# Editing a nanobody against a Microvirus nonstructural protein

This site on the Microvirus nonstructural protein poses a mixed chemical problem. A binder has to cover hydrophobic side chains while also accommodating nearby aspartates and exposed backbone, which are costly to bury without polar partners.

Target sequence: MKCGVFSIYDSAAGVFTAPTIDVTDVSAKRSFSQAVNNAGSVMGFKPSDFSLYRVGFFDVENGSIEPCVPPVQIVSADRCMKVVIDDEV

Starting nanobody: QVQLVETGGGSVQAGDSLTLSCAASERDLSNYVIGWYRQVPGKEREPVAALYISSGRTNYADSVEGRFTISRDNAKNTMYLRMSSLKPEDTAVYYCAAENYLLLINGPIYWGQGTQVTVSS

Here is the predicted structure of the unmutated complex.
């Protein structure tokens, strides 16, 4: 089974954040959208600066890492503001 | 673990200035962003200002741009929010928060206890 490796690109600084693992692009997008809308997230100040990318795949059976070249843009944070909430409890 | 303590809240009149302080327990905040947020009862916390510790980059909410200044005193490990030209709509509980910039998706956000600011017209 391969999981996606995801990172946030900050276009103002020109850097990627530390990567995370998620099972699908849809699940990663949900986690990112929740983080963007969480009170205290710095991304909420200027969401247009931040985007979620899949930067690779991680194989849970053998530990191999395969990069996405180039990284694949999943969503911009400004598209996640106020729209993400399918499952509010 | 980062512990944050806000001080400096109080009651003032419209047009006055007030400076909030946020003291942090962690000495190495180089990977952190320190933010100020505010909450009016019945509403969600909203962003006010942020300082990226490593780069010195700042962000401000549009409603406070030009009136509020975030800064840091490295010697005291203390972050400040200088609020000038205060308006009644700035009345809220103000919280400082710390977030590891490398861990924006799954990292914890550390919060202070909050300090009340009341601006009378």
């Amino acid at each position: 089974m391969k999981c996606g490796v995801f990172s946030i690109y900050d276009s103002a600084a020109g850097v990627f954040t530390a990567p995370t693992i998620d099972v699908t692009d849809v699940s990663a997008k949900r986690s990112f959208s929740q983080a963007v809308n969480n009170a205290g997230s710095v991304m909420g100040f200027k969401p247009s600066d931040f985007s979620l990318y899949r930067v690779g795949f991680f194989d849970v059976e053998n530990g191999s890492i395969e990069p996405c070249v180039p990284p694949v843009q999943i969503v911009s944070a400004d598209r996640c503001m106020k729209v993400v909430i399918d499952d509010e409890v | 673990q980062v512990q944050l303590v806000e001080t400096g809240g109080g009651s003032v009149q419209a047009g006055d200035s007030l400076t909030l302080s946020c003291a942090a327990s962690e000495r190495d905040l180089s990977n952190y962003v320190i933010g100020w947020y505010r909450q009016v009862p019945g509403k969600e916390r909203e962003p006010v200002a942020a300082l990226y510790i490593s780069s010195g980059r700042t962000n401000y909410a549009d409603s406070v741009e030009g009136r509020f200044t975030i800064s840091r005193d490295n010697a005291k490990n203390t972050m400040y929010l200088r609020m000038s030209s205060l308006k009644p709509e700035d009345t809220a509980v103000y919280y400082c928060a710390a977030e590891n910039y490398l861990l924006l998706i799954n990292g914890p956000i550390y919060w202070g206890q909050g300090t009340q600011v009341t601006v009378s017209s």

Numbering is sequential along each chain, with no antibody scheme applied. All structures and binding changes here come from computation, not measurement. Each candidate is made from the baseline, meaning the best design so far, and edited residues always belong to the binder.

## Candidate 1: I105L

I105, in CDR3, rests against target I8 and S31. Following I105L, the binder is predicted to bind more strongly, and this becomes the baseline.

Leucine keeps those partners and adds target T20 and F32, although binder L104 loses target I8. The two side chains are isomers, so the gain probably comes from shape: branching farther from the backbone seems to suit this largely hydrophobic patch.

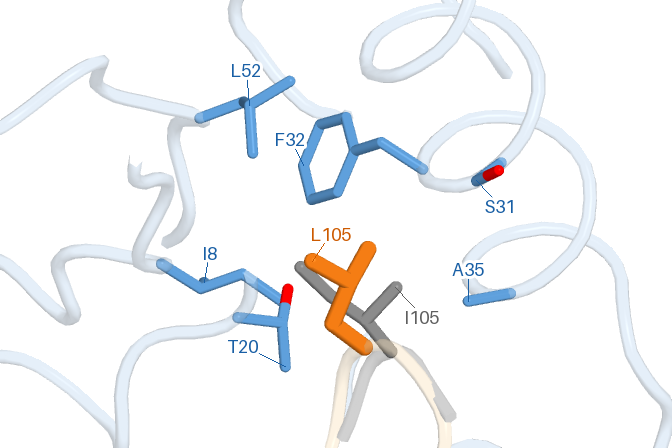
I105L beside target I8, T20, S31 and F32, with the old side chain gray, the new one orange and target residues blue. The close-ups each come from a single predicted structure, whose polar contacts are dashed; the text counts only contacts that most of the models share.

## Candidate 2: Y52W, Y101K and N106H

Y52 in CDR2 contacts target V42. In CDR3, Y101 hydrogen-bonds to target D10 and touches V15, while N106 grazes target T20. This variant's predicted engagement with the target fades sharply.

W52 still meets V42, but K101 only brushes target T17, and H106 has no stable partner. Losing the tyrosine's hydrogen bond and packing is a plausible cause, since lysine forms no replacement salt bridge with D10.

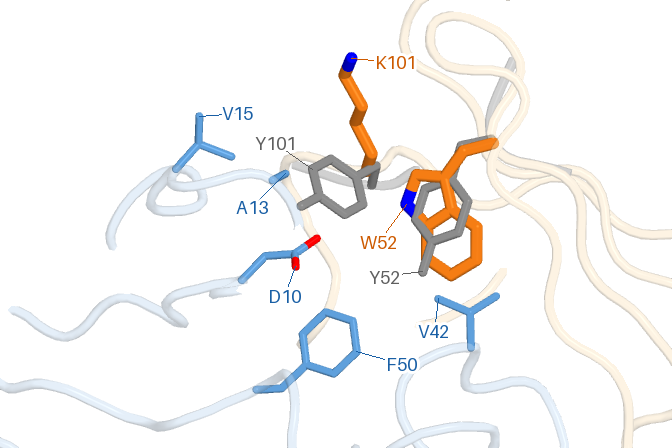
Y101K and Y52W near target D10, V15, V42 and F50.

## Candidate 3: V33G, Y52R and E99Q

V33 in CDR1 and Y52 both lie against target V42, whose backbone hydrogen-bonds with E99 in CDR3. In predicted binding, the advantage goes to the baseline by a wide margin.

G33 and Q99 hardly reach the target. R52 touches target F50 and forms salt bridges with D10 and D49, but binder R57 loses those same bridges. The variant seems to give up coverage of V42 merely to exchange one arginine for another.

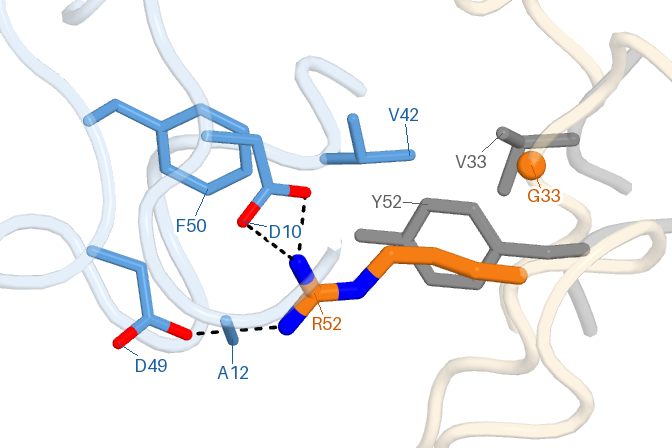
Y52R and V33G with target D10, V42, D49 and F50.

## Candidate 4: Y101F, L104E and L105Y

Y101 hydrogen-bonds to target D10. Farther along CDR3, L104 covers target T17, V42, M43 and F50, and L105 covers target I8, T20, S31 and F32. For this variant, computed affinity declines steeply.

No reliable bound arrangement emerges, so there are no new contacts to interpret. A carboxylate among hydrophobic residues is a likely liability, though the missing hydroxyl at 101 and the bulk at 105 could also matter.

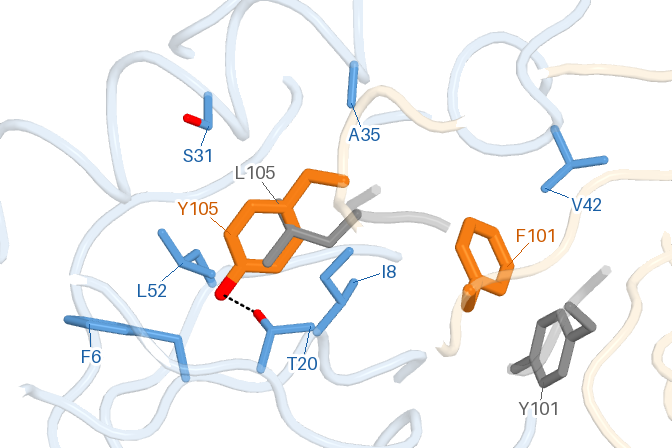
L105Y and Y101F with target residues including I8, T20, S31 and V42.

## Candidate 5: Y101R, L103A and L105Y

Y101 and L105 have the partners just described, while L103 in CDR3 only skims target A18. In this model, the edits appear to leave the binder much worse at binding.

Its placement is again uncertain. This candidate and the previous one both replace Y101 and introduce L105Y, which casts suspicion on those changes without separating them.

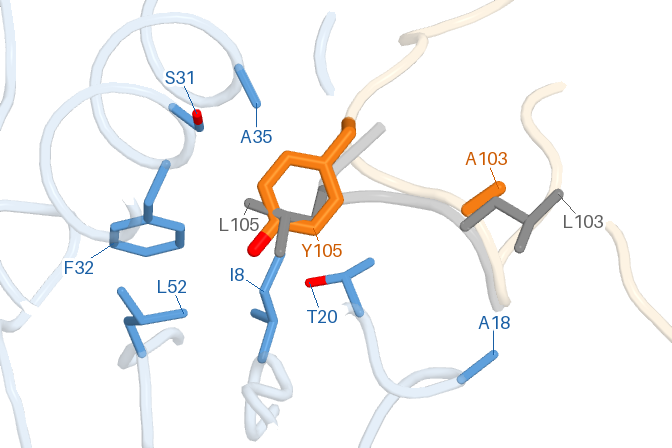
L105Y and L103A near target I8, A18, T20 and F32.

## Candidate 6: S55D, N100D and N106H

S55 in CDR2 and N100 in CDR3 make no lasting target contact, and N106 grazes target T20. By prediction, this variant should bind more tightly than the baseline, so all three edits carry forward.

H106 now settles against T20, while neither aspartate finds a target partner. Binder R57 loses its bridge to target D49, and L105 loses target S31. The histidine ring may supply the gain, but it made no such contact in candidate 2, and the aspartates could act indirectly.

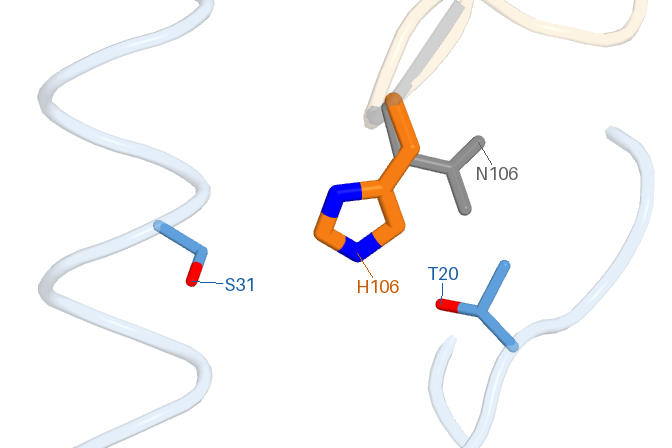
N106H beside target T20 and S31.

## Candidate 7: A50M, R57T and N59T

In CDR2, A50 and N59 touch target F45, while R57 forms a salt bridge with target D10 and leans on A12. Following these edits, the binder is expected to bind far more weakly.

M50 and T59 keep F45 and add target V42 and K46, respectively. However, T57 loses touch with the target, and binder framework residue Y37 loses F45. The extra packing probably cannot repay the missing salt bridge.

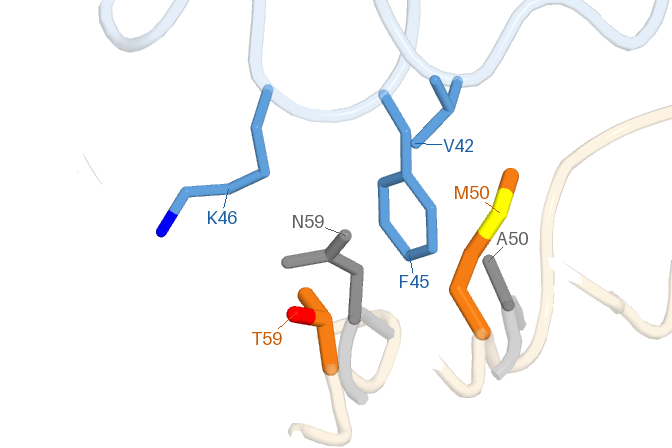
A50M and N59T with target V42, F45 and K46.

## Candidate 8: L104F, L105F and I109N

L104 contacts target T17, V42, M43 and F50, and L105 contacts target I8 and F32. I109, also in CDR3, lies on target N38 and G40. The variant's modelled engagement drops greatly.

The phenylalanines retain most of the leucines' partners, but N109 disengages. Binder Y52 and E99 lose their interactions with target V42, and Y37 loses target F45. The larger rings may displace their neighbors, although the polar edit at 109 could be responsible too.

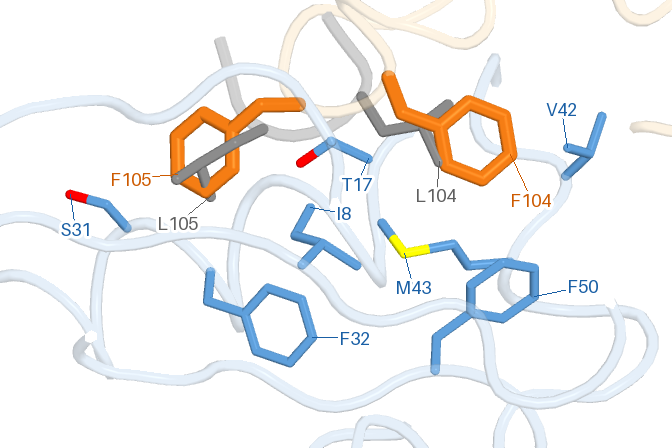
L104F and L105F among target I8, F32, V42, M43 and F50.

## Candidate 9: Y52F, L105I and H106N

Y52, against target V42, loses its hydroxyl. L105, on target I8 and F32, and H106, on target T20, return to their starting identities. The binding prediction heavily favors the baseline.

F52 adds target F50 and I105 adds target A35, but N106 lets go of T20. Elsewhere, binder Y37, Y101 and L104 lose target F45, V15 and V42, respectively. Undoing earlier edits plausibly accounts for much of the drop, since leucine has already outperformed isoleucine at 105.

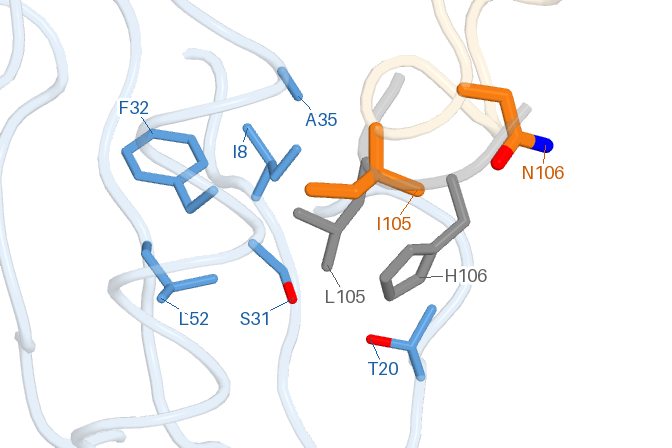
L105I and H106N near target I8, T20, F32 and A35.

## Candidate 10: R57P, N59T and L105S

R57 pairs with target D10, N59 touches target F45, and L105 sits on target I8 and F32. For this variant, predicted affinity falls a long way.

The model cannot place the binder with confidence. On chemical grounds, proline removes the charge and constrains the CDR2 backbone, while serine offers little to a hydrophobic patch, so either could hurt.

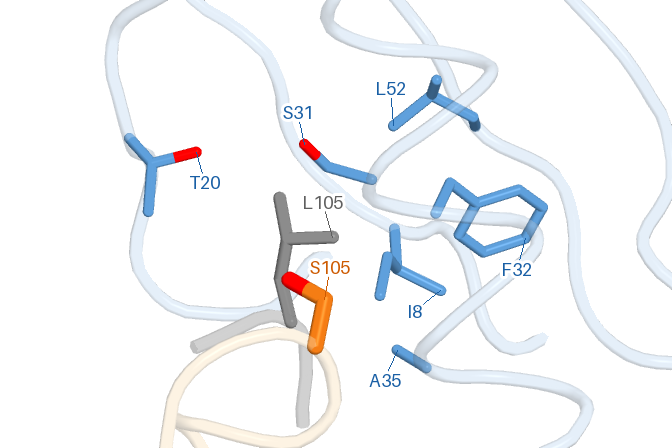
L105S with target I8, T20, S31 and F32.

## Candidate 11: Y52G, L105P and I109F

Y52 meets target V42, L105 meets target I8 and F32, and I109 meets target N38 and G40. In the model, these edits appear to make a far poorer binder.

The bound geometry is too uncertain to read. Glycine removes a ring and proline may distort CDR3, but neither effect can be separated from that of the larger side chain at 109.

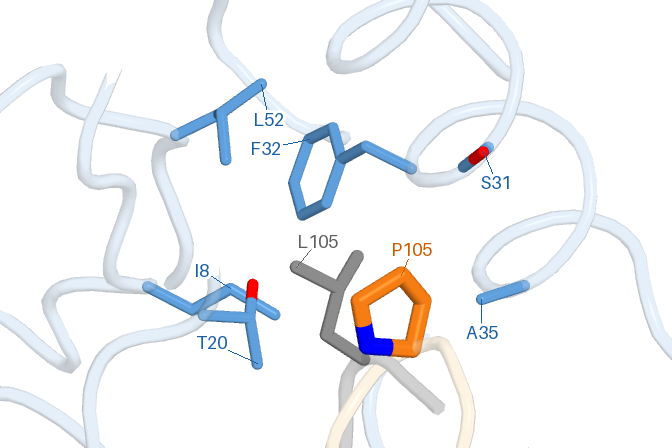
L105P beside target I8, S31, F32 and A35.

## Candidate 12: R57Y, N59L and L102H

R57 bridges to target D10 and N59 contacts target F45. L102 in CDR3 makes a backbone-to-backbone hydrogen bond with target A18. This variant is expected to bind much less tightly than the baseline.

L59 keeps F45 and H102 keeps the backbone bond, whereas Y57 merely brushes target A12. The lost charge pair is therefore the most likely explanation.

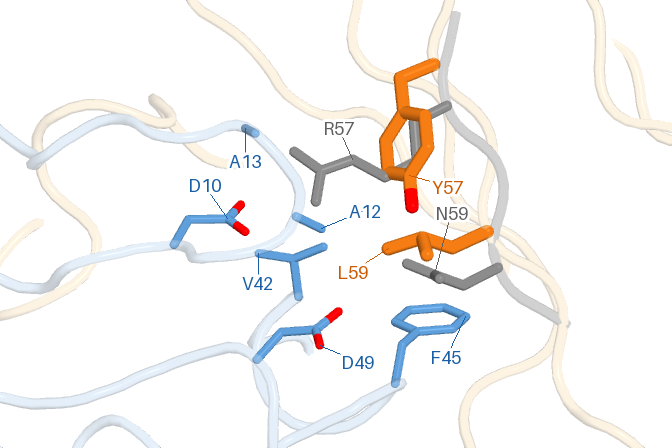
N59L and R57Y with target D10, A12, F45 and D49.

## Candidate 13: E99Q

E99 hydrogen-bonds to the backbone of target V42. Following E99Q, the binder is predicted to bind about as strongly as before, and the baseline stays unchanged.

Q99 loses the bond and only skims target G40 and S41. Perhaps that bond is worth little more than the cost of stripping water from a carboxylate. The tie also suggests that candidate 3 suffers mainly from its other edits.

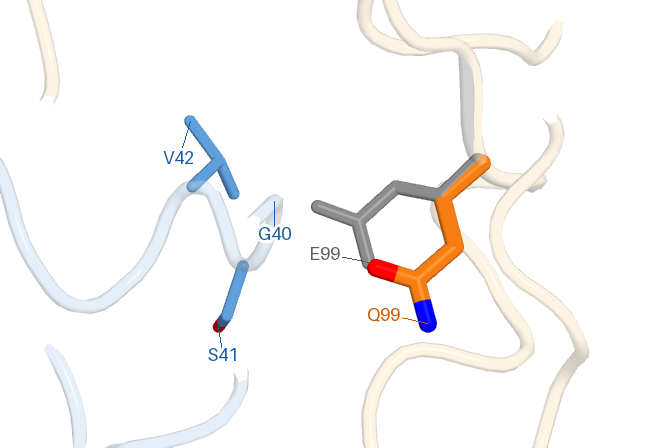
E99Q beside target G40, S41 and V42.

## Candidate 14: Y52F, S54R and H106S

Y52 rests on target V42 and H106 on target T20, while S54 in CDR2 has no consistent partner. The variant's computed engagement fades, though less severely than in candidate 9.

F52 reaches V42 and target F50, R54 finds no partner, and S106 scarcely touches T20, which binder L105 now contacts. Losing either the histidine ring or the tyrosine hydroxyl could explain the decline.

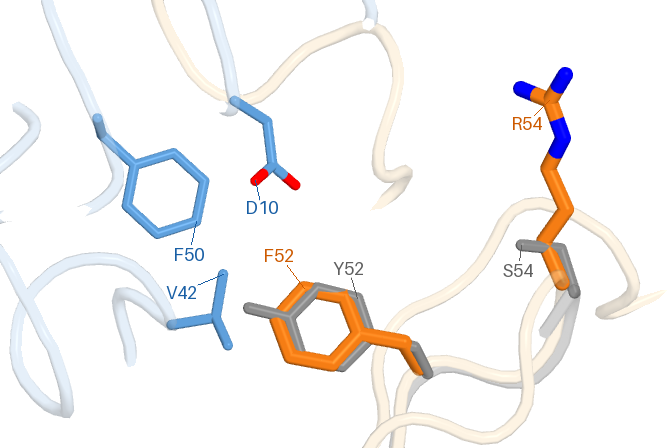
Y52F and S54R near target D10, V42 and F50.

## Candidate 15: V33I, Y52H and L102T

V33 and Y52 both contact target V42, and L102 bonds through its backbone to target A18. On predicted binding, the baseline holds a large advantage.

I33 retains V42 and T102 retains the backbone bond, but H52 makes only glancing contact with V42. The smaller, more polar ring is a likely culprit, though the other edits may carry costs that the contacts do not show.

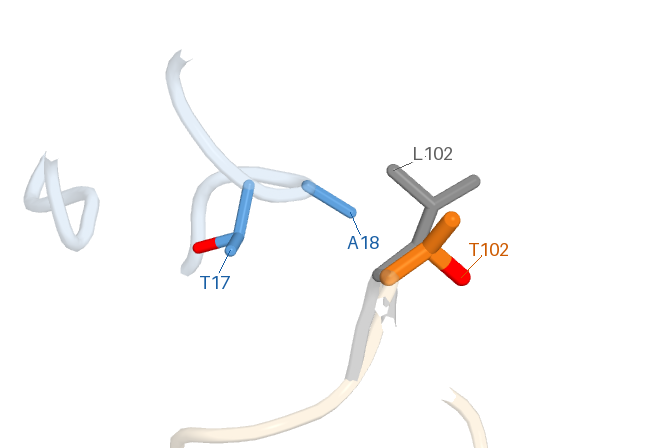
L102T alongside target T17 and A18.

## Candidate 16: R57H

R57 forms its salt bridge with target D10 and lies against A12. For the R57H variant, modelled affinity declines sharply.

H57 makes no sustained target contact. Histidine is shorter and mostly neutral at physiological pH, so this position probably needs arginine's reach and charge. That fits the losses in the candidates carrying threonine, proline or tyrosine here.

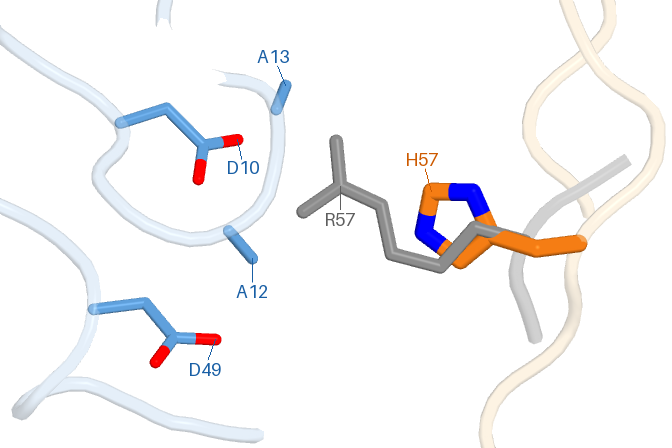
R57H with target D10, A12, A13 and D49.

## Candidate 17: I34V, G56R and E99Q

I34 in CDR1 and G56 in CDR2 have no stable target partners, and E99 bonds to the backbone of target V42. In this model, the edits appear to leave the binder better at binding, and all three join the baseline.

V34 and R56 also lack stable partners, and Q99 just grazes target S41, so the contacts do not explain the gain. Because E99Q alone is about neutral, I34V, G56R or the combination presumably helps, perhaps through loop shape or overall charge.

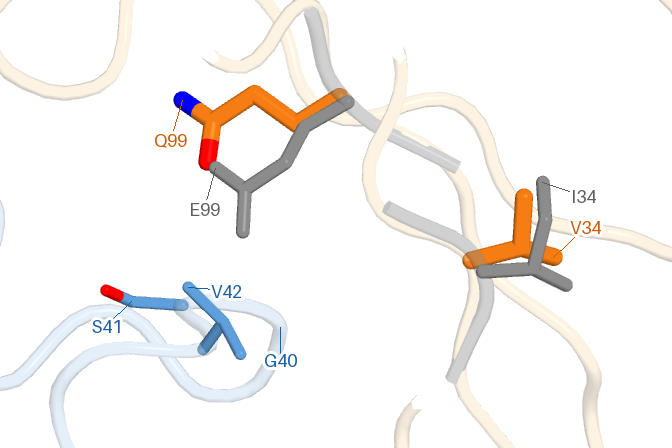
E99Q and I34V with target G40, S41 and V42.

## Candidate 18: Y52A

In this baseline, Y52 lies against target V42 and F50. According to the prediction, the Y52A variant should bind far less tightly.

A52 holds neither partner. Binder R57 regains its bridge to target D49 and L104 picks up target T17, but these do not compensate. A methyl group likely leaves bare the hydrophobic surface that the ring covered.

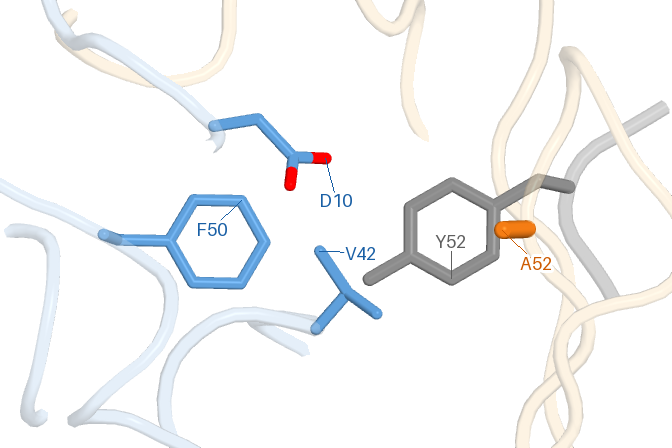
Y52A near target D10, V42 and F50.

## The resulting design

Candidate 17 is the best overall, carrying I34V, S55D, G56R, E99Q, N100D, I105L and N106H. It is predicted to bind far better than the starting nanobody, with a confidently modelled interface.

Final sequence: QVQLVETGGGSVQAGDSLTLSCAASERDLSNYVVGWYRQVPGKEREPVAALYISDRRTNYADSVEGRFTISRDNAKNTMYLRMSSLKPEDTAVYYCAAQDYLLLLHGPIYWGQGTQVTVSS

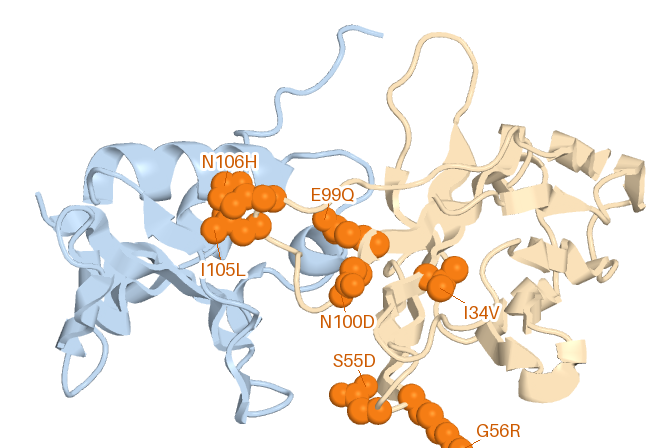
The whole final complex, with the target pale blue, the binder pale orange and side chains that differ from the start as orange spheres.

## What this target wants from a binder

The clearest evidence comes from single edits. The predictions favor arginine at binder position 57 to pair with target D10, tyrosine at 52 to cover target V42 and F50, and leucine at 105 against target I8 and F32.

Combined edits give more tentative support to tyrosine at 101 for target D10 and V15, leucine at 104 for target V42, M43 and F50, and histidine at 106 for target T20. They similarly favor aliphatic side chains at 33, by target V42, and at 109, by target N38 and G40.

The modelled interface also uses binder Y37, P47, A50 and N59 around target F45, and Y37 and W111 over target A39 and G40, although the framework contacts are untested. Binder position 102 contributes a backbone bond to target A18, while the hydrogen bond from position 99 appears dispensable.

The predictions argue against shortening or neutralizing R57 and against stripping the ring from Y52. With less certainty, they disfavor charge at 101 or 104 and aromatic, polar or proline residues at 105. They also favor preserving the established contacts over adding new ones at their expense.